# Shaping a nanobody against a DUF4180 protein

The target is a DUF4180 domain-containing protein from Adhaeribacter.

Target sequence: MLVFIYAELQPDSAYTYQKPILTKIKSSFPKVNSLDVDAYSEEFLVSQACQLIEQADRCGIYFNSPDPEISLGSTIRLVEVLIRRQQKNLVILNGEHQRLERLFSNRAQLTFFKNPGEQLLFQYLKDLYS

Starting nanobody, numbered sequentially: QVQLQESGGGLVQAGGSLRLSCAASGTTIRNNMLGWYRQAPGKEREFVATISYNGWPVYADSVKGRFTISRDNAKNTVYLQMNSLKPEDTAVYYCAVYRYYDGTPAYWGQGTQVTVSS

Predicted starting complex, target first:
Amino acid sequence: MLVFIYAELQPDSAYTYQKPILTKIKSSFPKVNSLDVDAYSEEFLVSQACQLIEQADRCGIYFNSPDPEISLGSTIRLVEVLIRRQQKNLVILNGEHQRLERLFSNRAQLTFFKNPGEQLLFQYLKDLYS
Amino acid sequence: QVQLQESGGGLVQAGGSLRLSCAASGTTIRNNMLGWYRQAPGKEREFVATISYNGWPVYADSVKGRFTISRDNAKNTVYLQMNSLKPEDTAVYYCAVYRYYDGTPAYWGQGTQVTVSS
């Protein structure tokens, strides 16, 4: 199963619901099961995202962080599940986030990088889902 | 100071092979994402290949199956093996090192010319 999770850490995302990169990913990879969550998502939505991650053969996750020190909120559960996976994971951070950078650094089972250009991001996604 | 030195470029006939090397100094590259880019005359610099710190290689569609990126952390060096070269591969090839986990290159080499004749 192919999985993509968009995790929004911005606390007031109600004013900017548009996620152009998620829209492009959905259109480019129509066979990928995708879900978007945020730091304030209810428990069952976060649990659904965690189940997708656990069942995935190939998993990509994209964190959008407006602030290096913003709370992960409920999205910390996604991090916990990702770190335990032995399968290939791609983790992208758009922005800065001190805790996420420490949690994902130096882990052989996942590839983590931040602030890629769209071209580089899509090259990694193409390889991940191929 | 971080310095990157490419080598291995040159003139080769179509169908031939070249191996580019990029030696880094002033830092160790063990924990860095590394890349190769190229720029043909009159065109923008374009992505060719990257390799993550944990060895995951990714290629542009135009080179997939013909080019292989690899790294030797003990020699502080990244390689690009280029097989089945085409005239369209003619460009200046640049080595890139990304700062930590940054998805944007932080350091660039001087470039090495690859010319593929028909």

All structures and outcomes here are computed predictions, not experimental measurements.

## The CDR loops and the target's strands

Problem: In the binder, Met33 of CDR1 rests against the target's Phe113 and Tyr124, while Ser52 of CDR2 grazes Thr111 and Tyr124. Would swapping Met33 to Pro and Ser52 to Ala help or hurt the interaction?

Solution: Neither, really, by prediction, so the starting sequence remains the working design. Pro33 keeps only Phe113, while the Ala52 backbone hydrogen-bonds to Tyr124. Loss and gain may cancel.

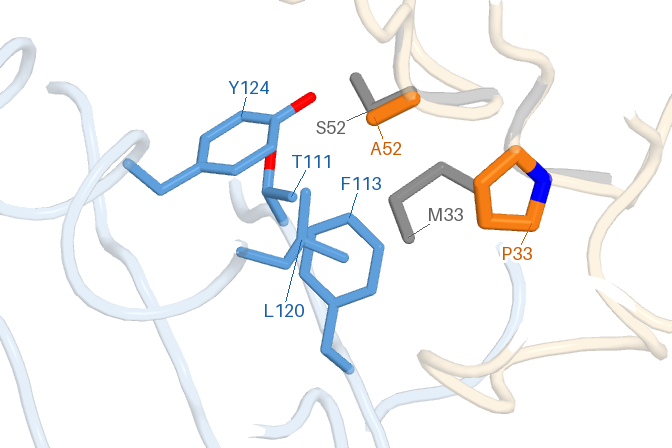
Met33 to Pro and Ser52 to Ala, with old side chains gray, new ones orange, and target residues, including Phe113 and Tyr124, blue. Each close-up shows one of several predicted models, with close polar atoms joined by dashes; a bond that most other predictions lack is treated as absent in the text.

Problem: Binder Pro57 in CDR2 and Tyr98 in CDR3 just reach target Asp127 and Leu120, respectively. Should Pro57 to Lys with Tyr98 to Leu be avoided?

Solution: Yes, predicted binding drops sharply. No reliable complex emerges, which such faint contacts do not explain. Either original residue may support its loop's shape.

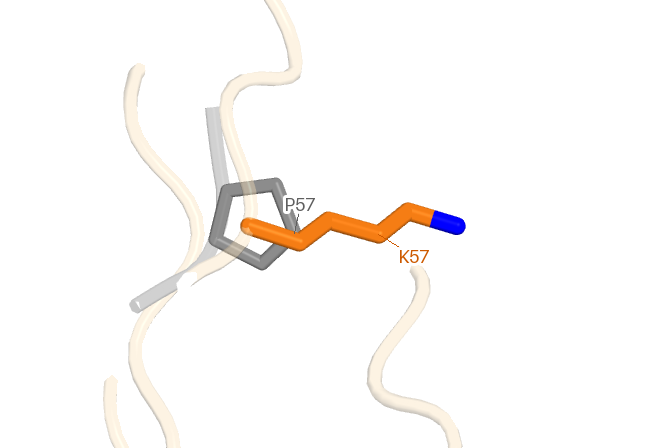
Pro57 to Lys, with no target residue near enough to draw.

Problem: Binder Asn31 in CDR1 brushes target Asn106, and Tyr53 in CDR2 hydrogen-bonds to the target backbone at Leu110 and Phe112. Is binding lower or higher after Asn31 to Tyr and Tyr53 to Glu?

Solution: Far lower, as modelled, and the binder cannot be placed with confidence. A charged glutamate cannot donate a hydrogen bond as tyrosine does, though the added bulk at 31 could also matter.

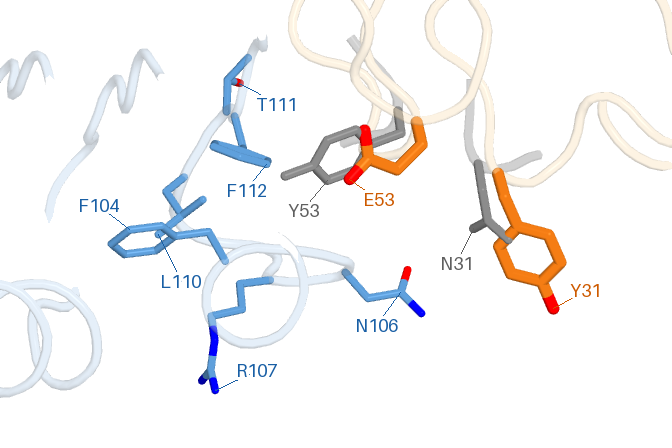
Tyr53 to Glu and Asn31 to Tyr, with target Asn106, Leu110 and Phe112.

Problem: Binder Ser52 only skims target Thr111 and Tyr124. Would you expect Ser52 to Asp to destabilise the complex?

Solution: No, the complex is predicted to be stabilised, and this becomes the working design. Asp52 hydrogen-bonds to Thr111, whose hydroxyl suits a carboxylate. That may explain the gain, but neighbours shift too: binder Asn54 trades Thr111 for the Arg107 backbone, and Tyr53 and Trp56 each lose a contact.

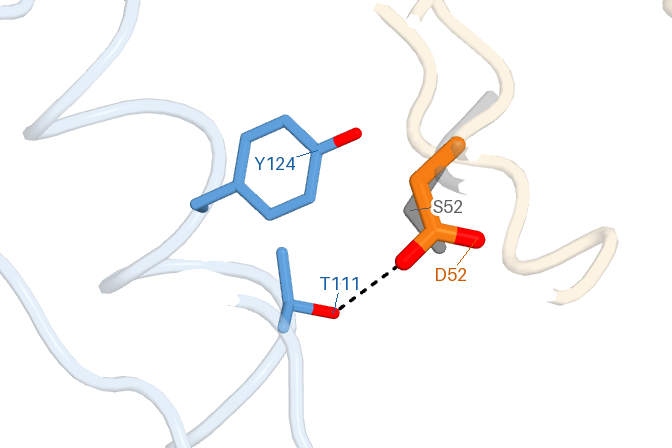
Ser52 to Asp, with target Thr111 and Tyr124.

Problem: Binder Val58 in CDR2 nestles against Gln123, Tyr124 and Asp127 on a target helix. Does the Val58 to Tyr design outperform the working design?

Solution: No, it is predicted to underperform badly, with no trustworthy bound arrangement. A space that fits valine probably cannot hold an aromatic ring.

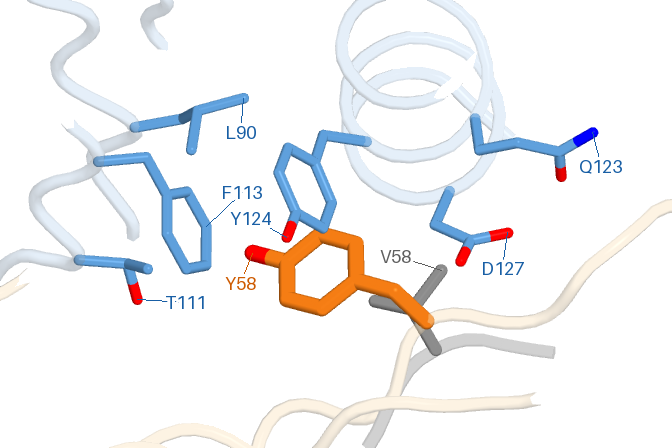
Val58 to Tyr, with target Gln123, Tyr124 and Asp127.

Problem: Binder Asn31 grazes target Asn106, Tyr53 now leans on Asn106 and bonds to its backbone, and Gly103 in CDR3 pairs backbone to backbone with target Lys114. Would Asn31 to Ile, Tyr53 to Ile and Gly103 to Pro help or hurt?

Solution: They hurt predicted binding greatly, leaving the binder's position uncertain. Proline lacks a backbone amide hydrogen and isoleucine a hydroxyl, so both hydrogen bonds may suffer, but no single swap can be blamed.

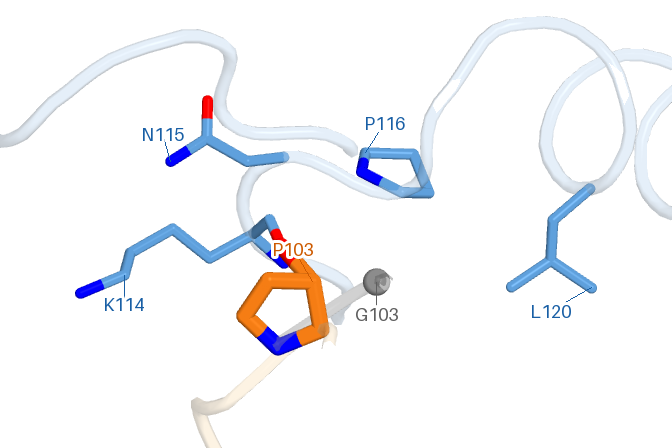
Gly103 to Pro, with target Lys114, Asn115 and Pro116.

## CDR2 along the helix and loop

Problem: Binder Thr50 in CDR2 lies against target Tyr124 and hydrogen-bonds to it. Should Thr50 to Ile be avoided?

Solution: Not necessarily; it is computed to be neutral, and the working design stands. Ile50 gives up the bond but touches both Leu120 and Tyr124, perhaps an even trade.

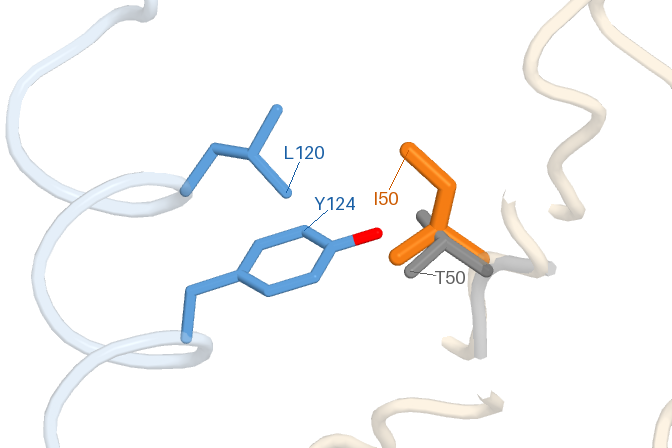
Thr50 to Ile, with target Leu120 and Tyr124.

Problem: Binder Tyr59 in CDR2 scarcely meets target Gln123. Is binding lower or higher after Tyr59 to Lys?

Solution: Neither; predicted binding is essentially the same, and tyrosine stays. Lys59 makes the same faint contact, so its charge apparently finds no partner.

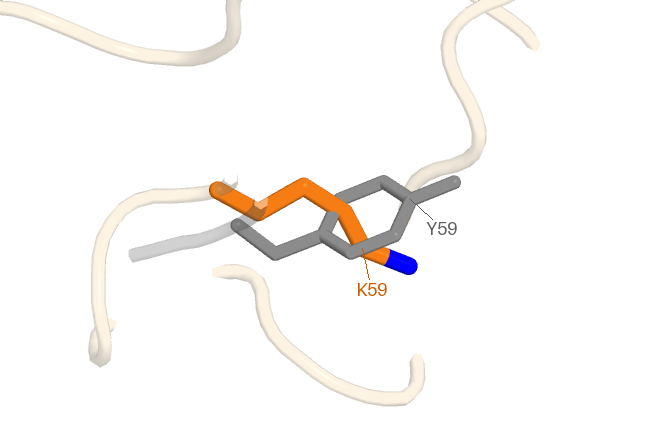
Tyr59 to Lys, with no target residue within drawing range.

Problem: Binder Thr50 still touches and hydrogen-bonds to target Tyr124. Would you expect Thr50 to Val to destabilise the complex?

Solution: No, the modelled complex is more stable, and Val50 joins the working design. It rests on target Leu120, while binder Phe47 gains Gln119, Trp56 gains Leu90 and a backbone bond to Tyr124, and Tyr98 loses its packing with Leu120. Valine replaces threonine's hydroxyl with a methyl. Since the larger isoleucine brings no gain, this spot seems to favor a side chain both nonpolar and compact.

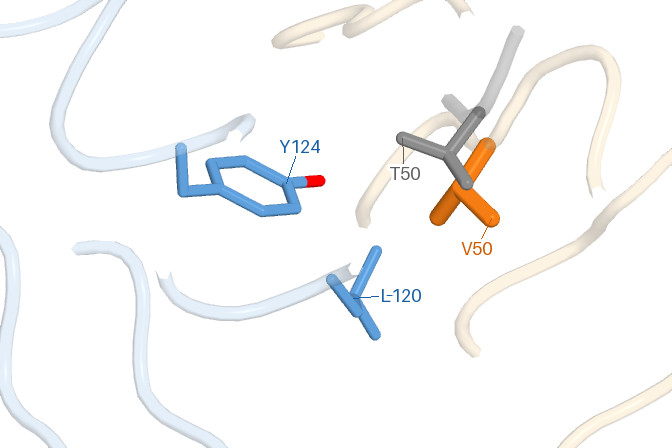
Thr50 to Val, with target Leu120 and Tyr124.

Problem: Binder Asn54 in CDR2 sits against target Ala108 and hydrogen-bonds to the backbone of Arg107 and Leu110. Is it fair to say that Asn54 to Glu outperforms the working design?

Solution: No, it is predicted to underperform. Glu54 merely brushes Ala108 and Leu110. Asparagine can donate hydrogen bonds to backbone carbonyls, which a longer, negatively charged side chain probably suits poorly.

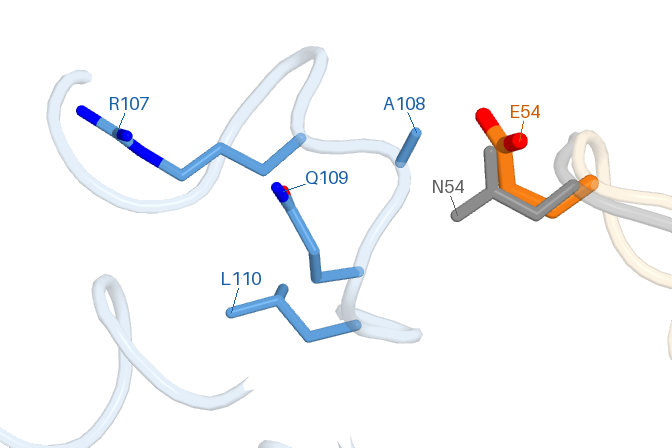
Asn54 to Glu, with target Arg107, Ala108 and Leu110.

Problem: Binder Asn31 and Ile51 lightly touch target Asn106 and Tyr124, respectively, and Tyr53 bonds to the Leu110 and Phe112 backbone. Would Asn31 to Leu, Ile51 to Glu and Tyr53 to Phe help or hurt?

Solution: Hurt, according to the prediction. Leu31 has no consistent contact, Glu51 remains marginal, and Phe53 lies against Asn106 without the backbone bonds. The missing hydroxyl is a plausible cause, but so is a charge at 51, which usually faces the nanobody's core.

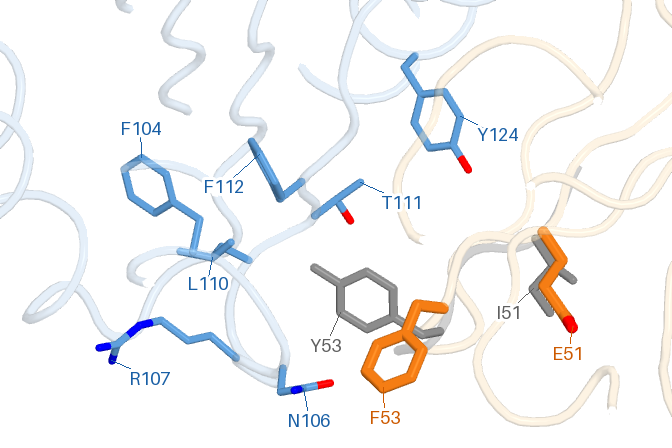
Tyr53 to Phe and Ile51 to Glu, with target Asn106, Leu110, Phe112 and Tyr124.

## Around the target's Phe112, Phe113 and Lys114

Problem: Binder Met33 contacts target Phe113 and Tyr124, while Asp102 in CDR3 hardly reaches Lys114. Should Met33 to Leu with Asp102 to Glu be avoided?

Solution: No, the pair boosts predicted binding, and both are carried forward. Leu33 keeps Phe113, and Glu102 lies along Lys114 and forms a salt bridge with it, despite the like charge of target Glu96 nearby. Binder Asp52 also gains a backbone bond to Tyr124, and Tyr98 regains Leu120. Glutamate's extra carbon probably supplies the reach, though the credit cannot be divided between the swaps.

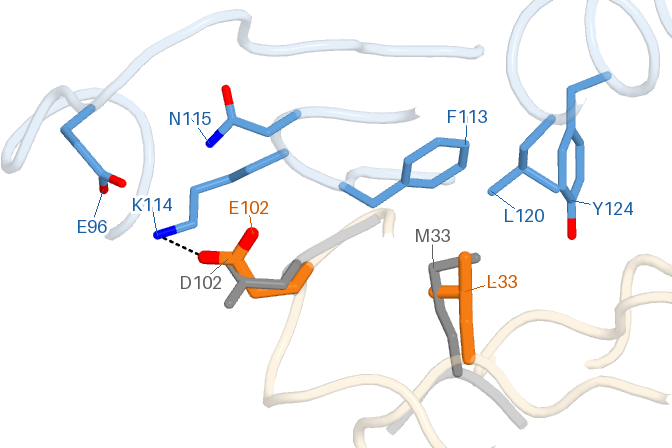
Asp102 to Glu and Met33 to Leu, with target Glu96, Phe113 and Lys114.

Problem: Binder Tyr53 bonds to the target's Phe112 backbone, and Glu102 pairs with Lys114. Is binding lower or higher after Tyr53 to His and Glu102 to Asp?

Solution: Much lower, as computed. His53 bonds to the Arg107 backbone instead, Asp102 loses the salt bridge, and contacts with the helix thin out. Both shorter side chains may fall short of their former partners.

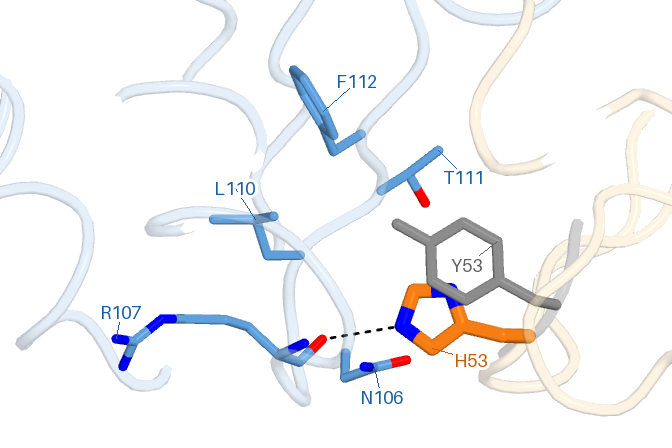
Tyr53 to His, with target Arg107, Leu110 and Phe112.

## The rim and the centre

Problem: Binder Tyr59 remains at the rim, grazing target Gln123. Would you expect Tyr59 to Ser to destabilise the complex?

Solution: No, predicted stability stays about the same, and the swap is not kept. Ser59 grazes Gln123 too, suggesting that the ring adds little.

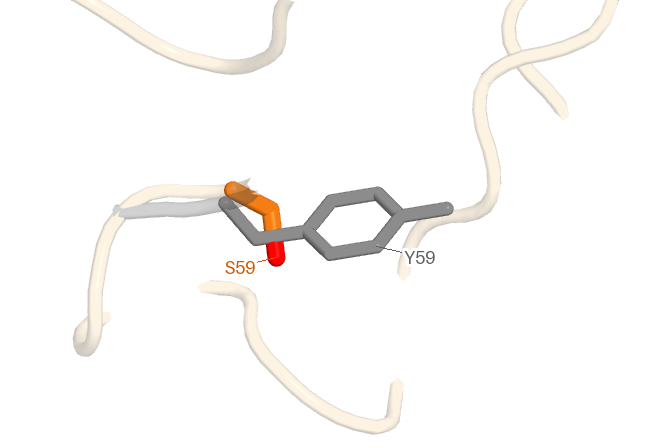
Tyr59 to Ser, with no target residue close enough to show.

Problem: Take that same glancing contact with target Gln123. Does swapping binder Tyr59 to Gly, removing the side chain, beat the working design?

Solution: No, predicted performance is on par, so tyrosine remains. Gly59 still skims Gln123. Binder Lys64 loses a salt bridge to Asp127 and Tyr98 its packing with Leu120, apparently at little cost.

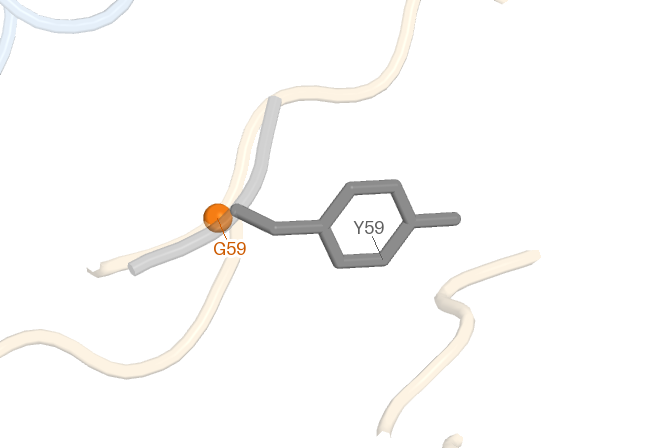
Tyr59 to Gly, with no target residue near enough to appear.

Problem: Binder Asp52 touches and hydrogen-bonds to target Thr111, and its backbone bonds to Tyr124. Tyr59 and CDR3's Tyr100 brush target Gln123 and Asn106, respectively. Would Asp52 to Ala, Tyr59 to Ser and Tyr100 to Asp help or hurt?

Solution: They are predicted to help, and all three enter the working design. Ala52 keeps the backbone bond, Ser59 stays peripheral, and Asp100 has no lasting contact. Binder Asn54 returns from Arg107 to Thr111 and Tyr53 regains the Leu110 backbone, while the Lys64 salt bridge and Tyr98 packing lapse. Asn54 may make aspartate's bond to Thr111 dispensable. Ser59 alone is neutral, but the other two swaps cannot be separated.

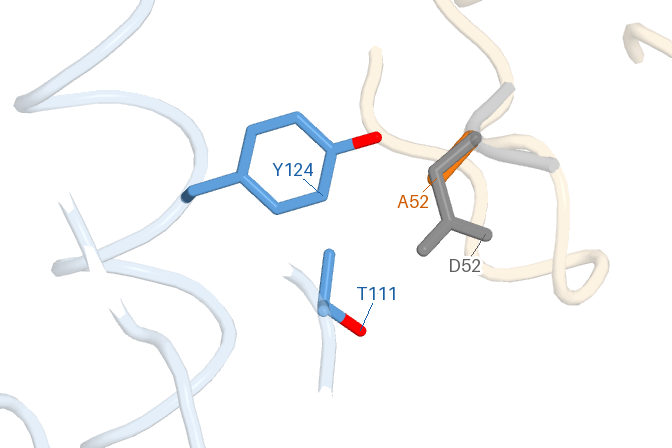
Asp52 to Ala, with target Thr111 and Tyr124.

Problem: Binder Leu33 rests on target Phe113. Should Leu33 to Glu be avoided?

Solution: Yes, predicted binding drops. Glu33 still meets Phe113, and binder Phe47 even gains Leu120, so the contacts alone do not explain it. Burying a charge beside that ring probably carries a cost that methionine, proline and leucine escape.

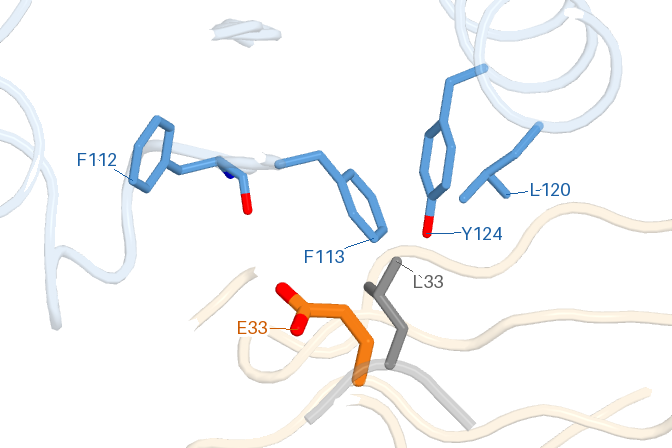
Leu33 to Glu, with target Phe113, Leu120 and Tyr124.

Problem: Binder Tyr53 lies against target Phe112 and bonds to the backbone there and at Leu110. Tyr98 grazes target Leu120, and CDR3's Thr104 bonds to the Asn115 backbone. Does a design with Tyr53 to Met, Tyr98 to Leu and Thr104 to Asp outperform the working design?

Solution: No, it is predicted to fall far behind. All three new residues make only glancing contacts, and binder Tyr101 loses its bond to the Asn106 backbone. The lost bonds to the target's main chain are a likely cause, although Leu98 also appears in an earlier steep decline.

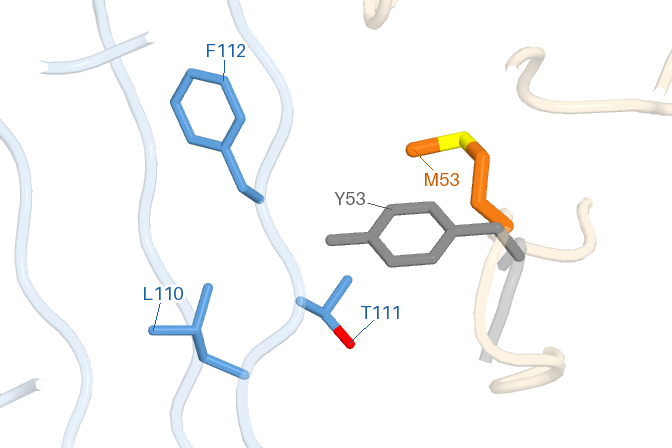
Tyr53 to Met, with target Leu110, Thr111 and Phe112.

## The whole interface

The best design carries Met33 to Leu, Thr50 to Val, Ser52 to Ala, Tyr59 to Ser, Tyr100 to Asp and Asp102 to Glu, and is predicted to bind far better than the start.

Final sequence: QVQLQESGGGLVQAGGSLRLSCAASGTTIRNNLLGWYRQAPGKEREFVAVIAYNGWPVSADSVKGRFTISRDNAKNTVYLQMNSLKPEDTAVYYCAVYRDYEGTPAYWGQGTQVTVSS

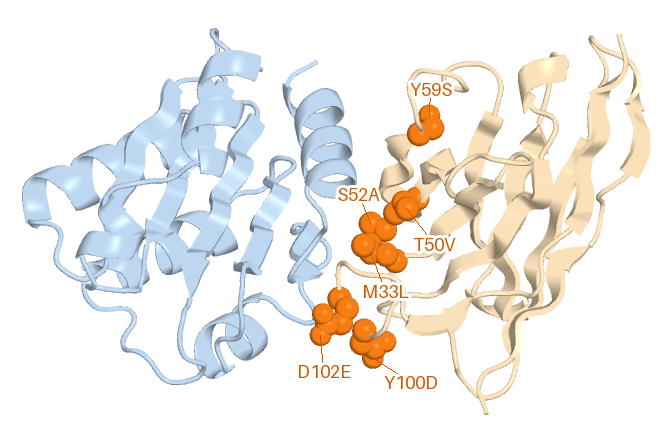
The final complex, with the target pale blue, the binder pale orange, and side chains that differ from the start as orange spheres.

Against the target's Phe113, Leu120 and Tyr124, the predictions favor modest nonpolar side chains: the binder's Leu33, Val50 and Val58. Binder Phe47, Trp56 and Tyr101 add aromatic packing, and Asp61 pairs with target Lys126, though none of these is varied.

Along the target's strand and flanking loops, they favor hydrogen bonds from binder Tyr53, Asn54, Thr104 and the Gly103 backbone, with Glu102 long enough to reach target Lys114. Position 52 accepts short side chains, and 59 tolerates very different ones.

They disfavor bulk at binder position 58 and glutamate at 33 or 54. They also argue against replacing Tyr53: it is never swapped alone, but every design without it is predicted to bind worse.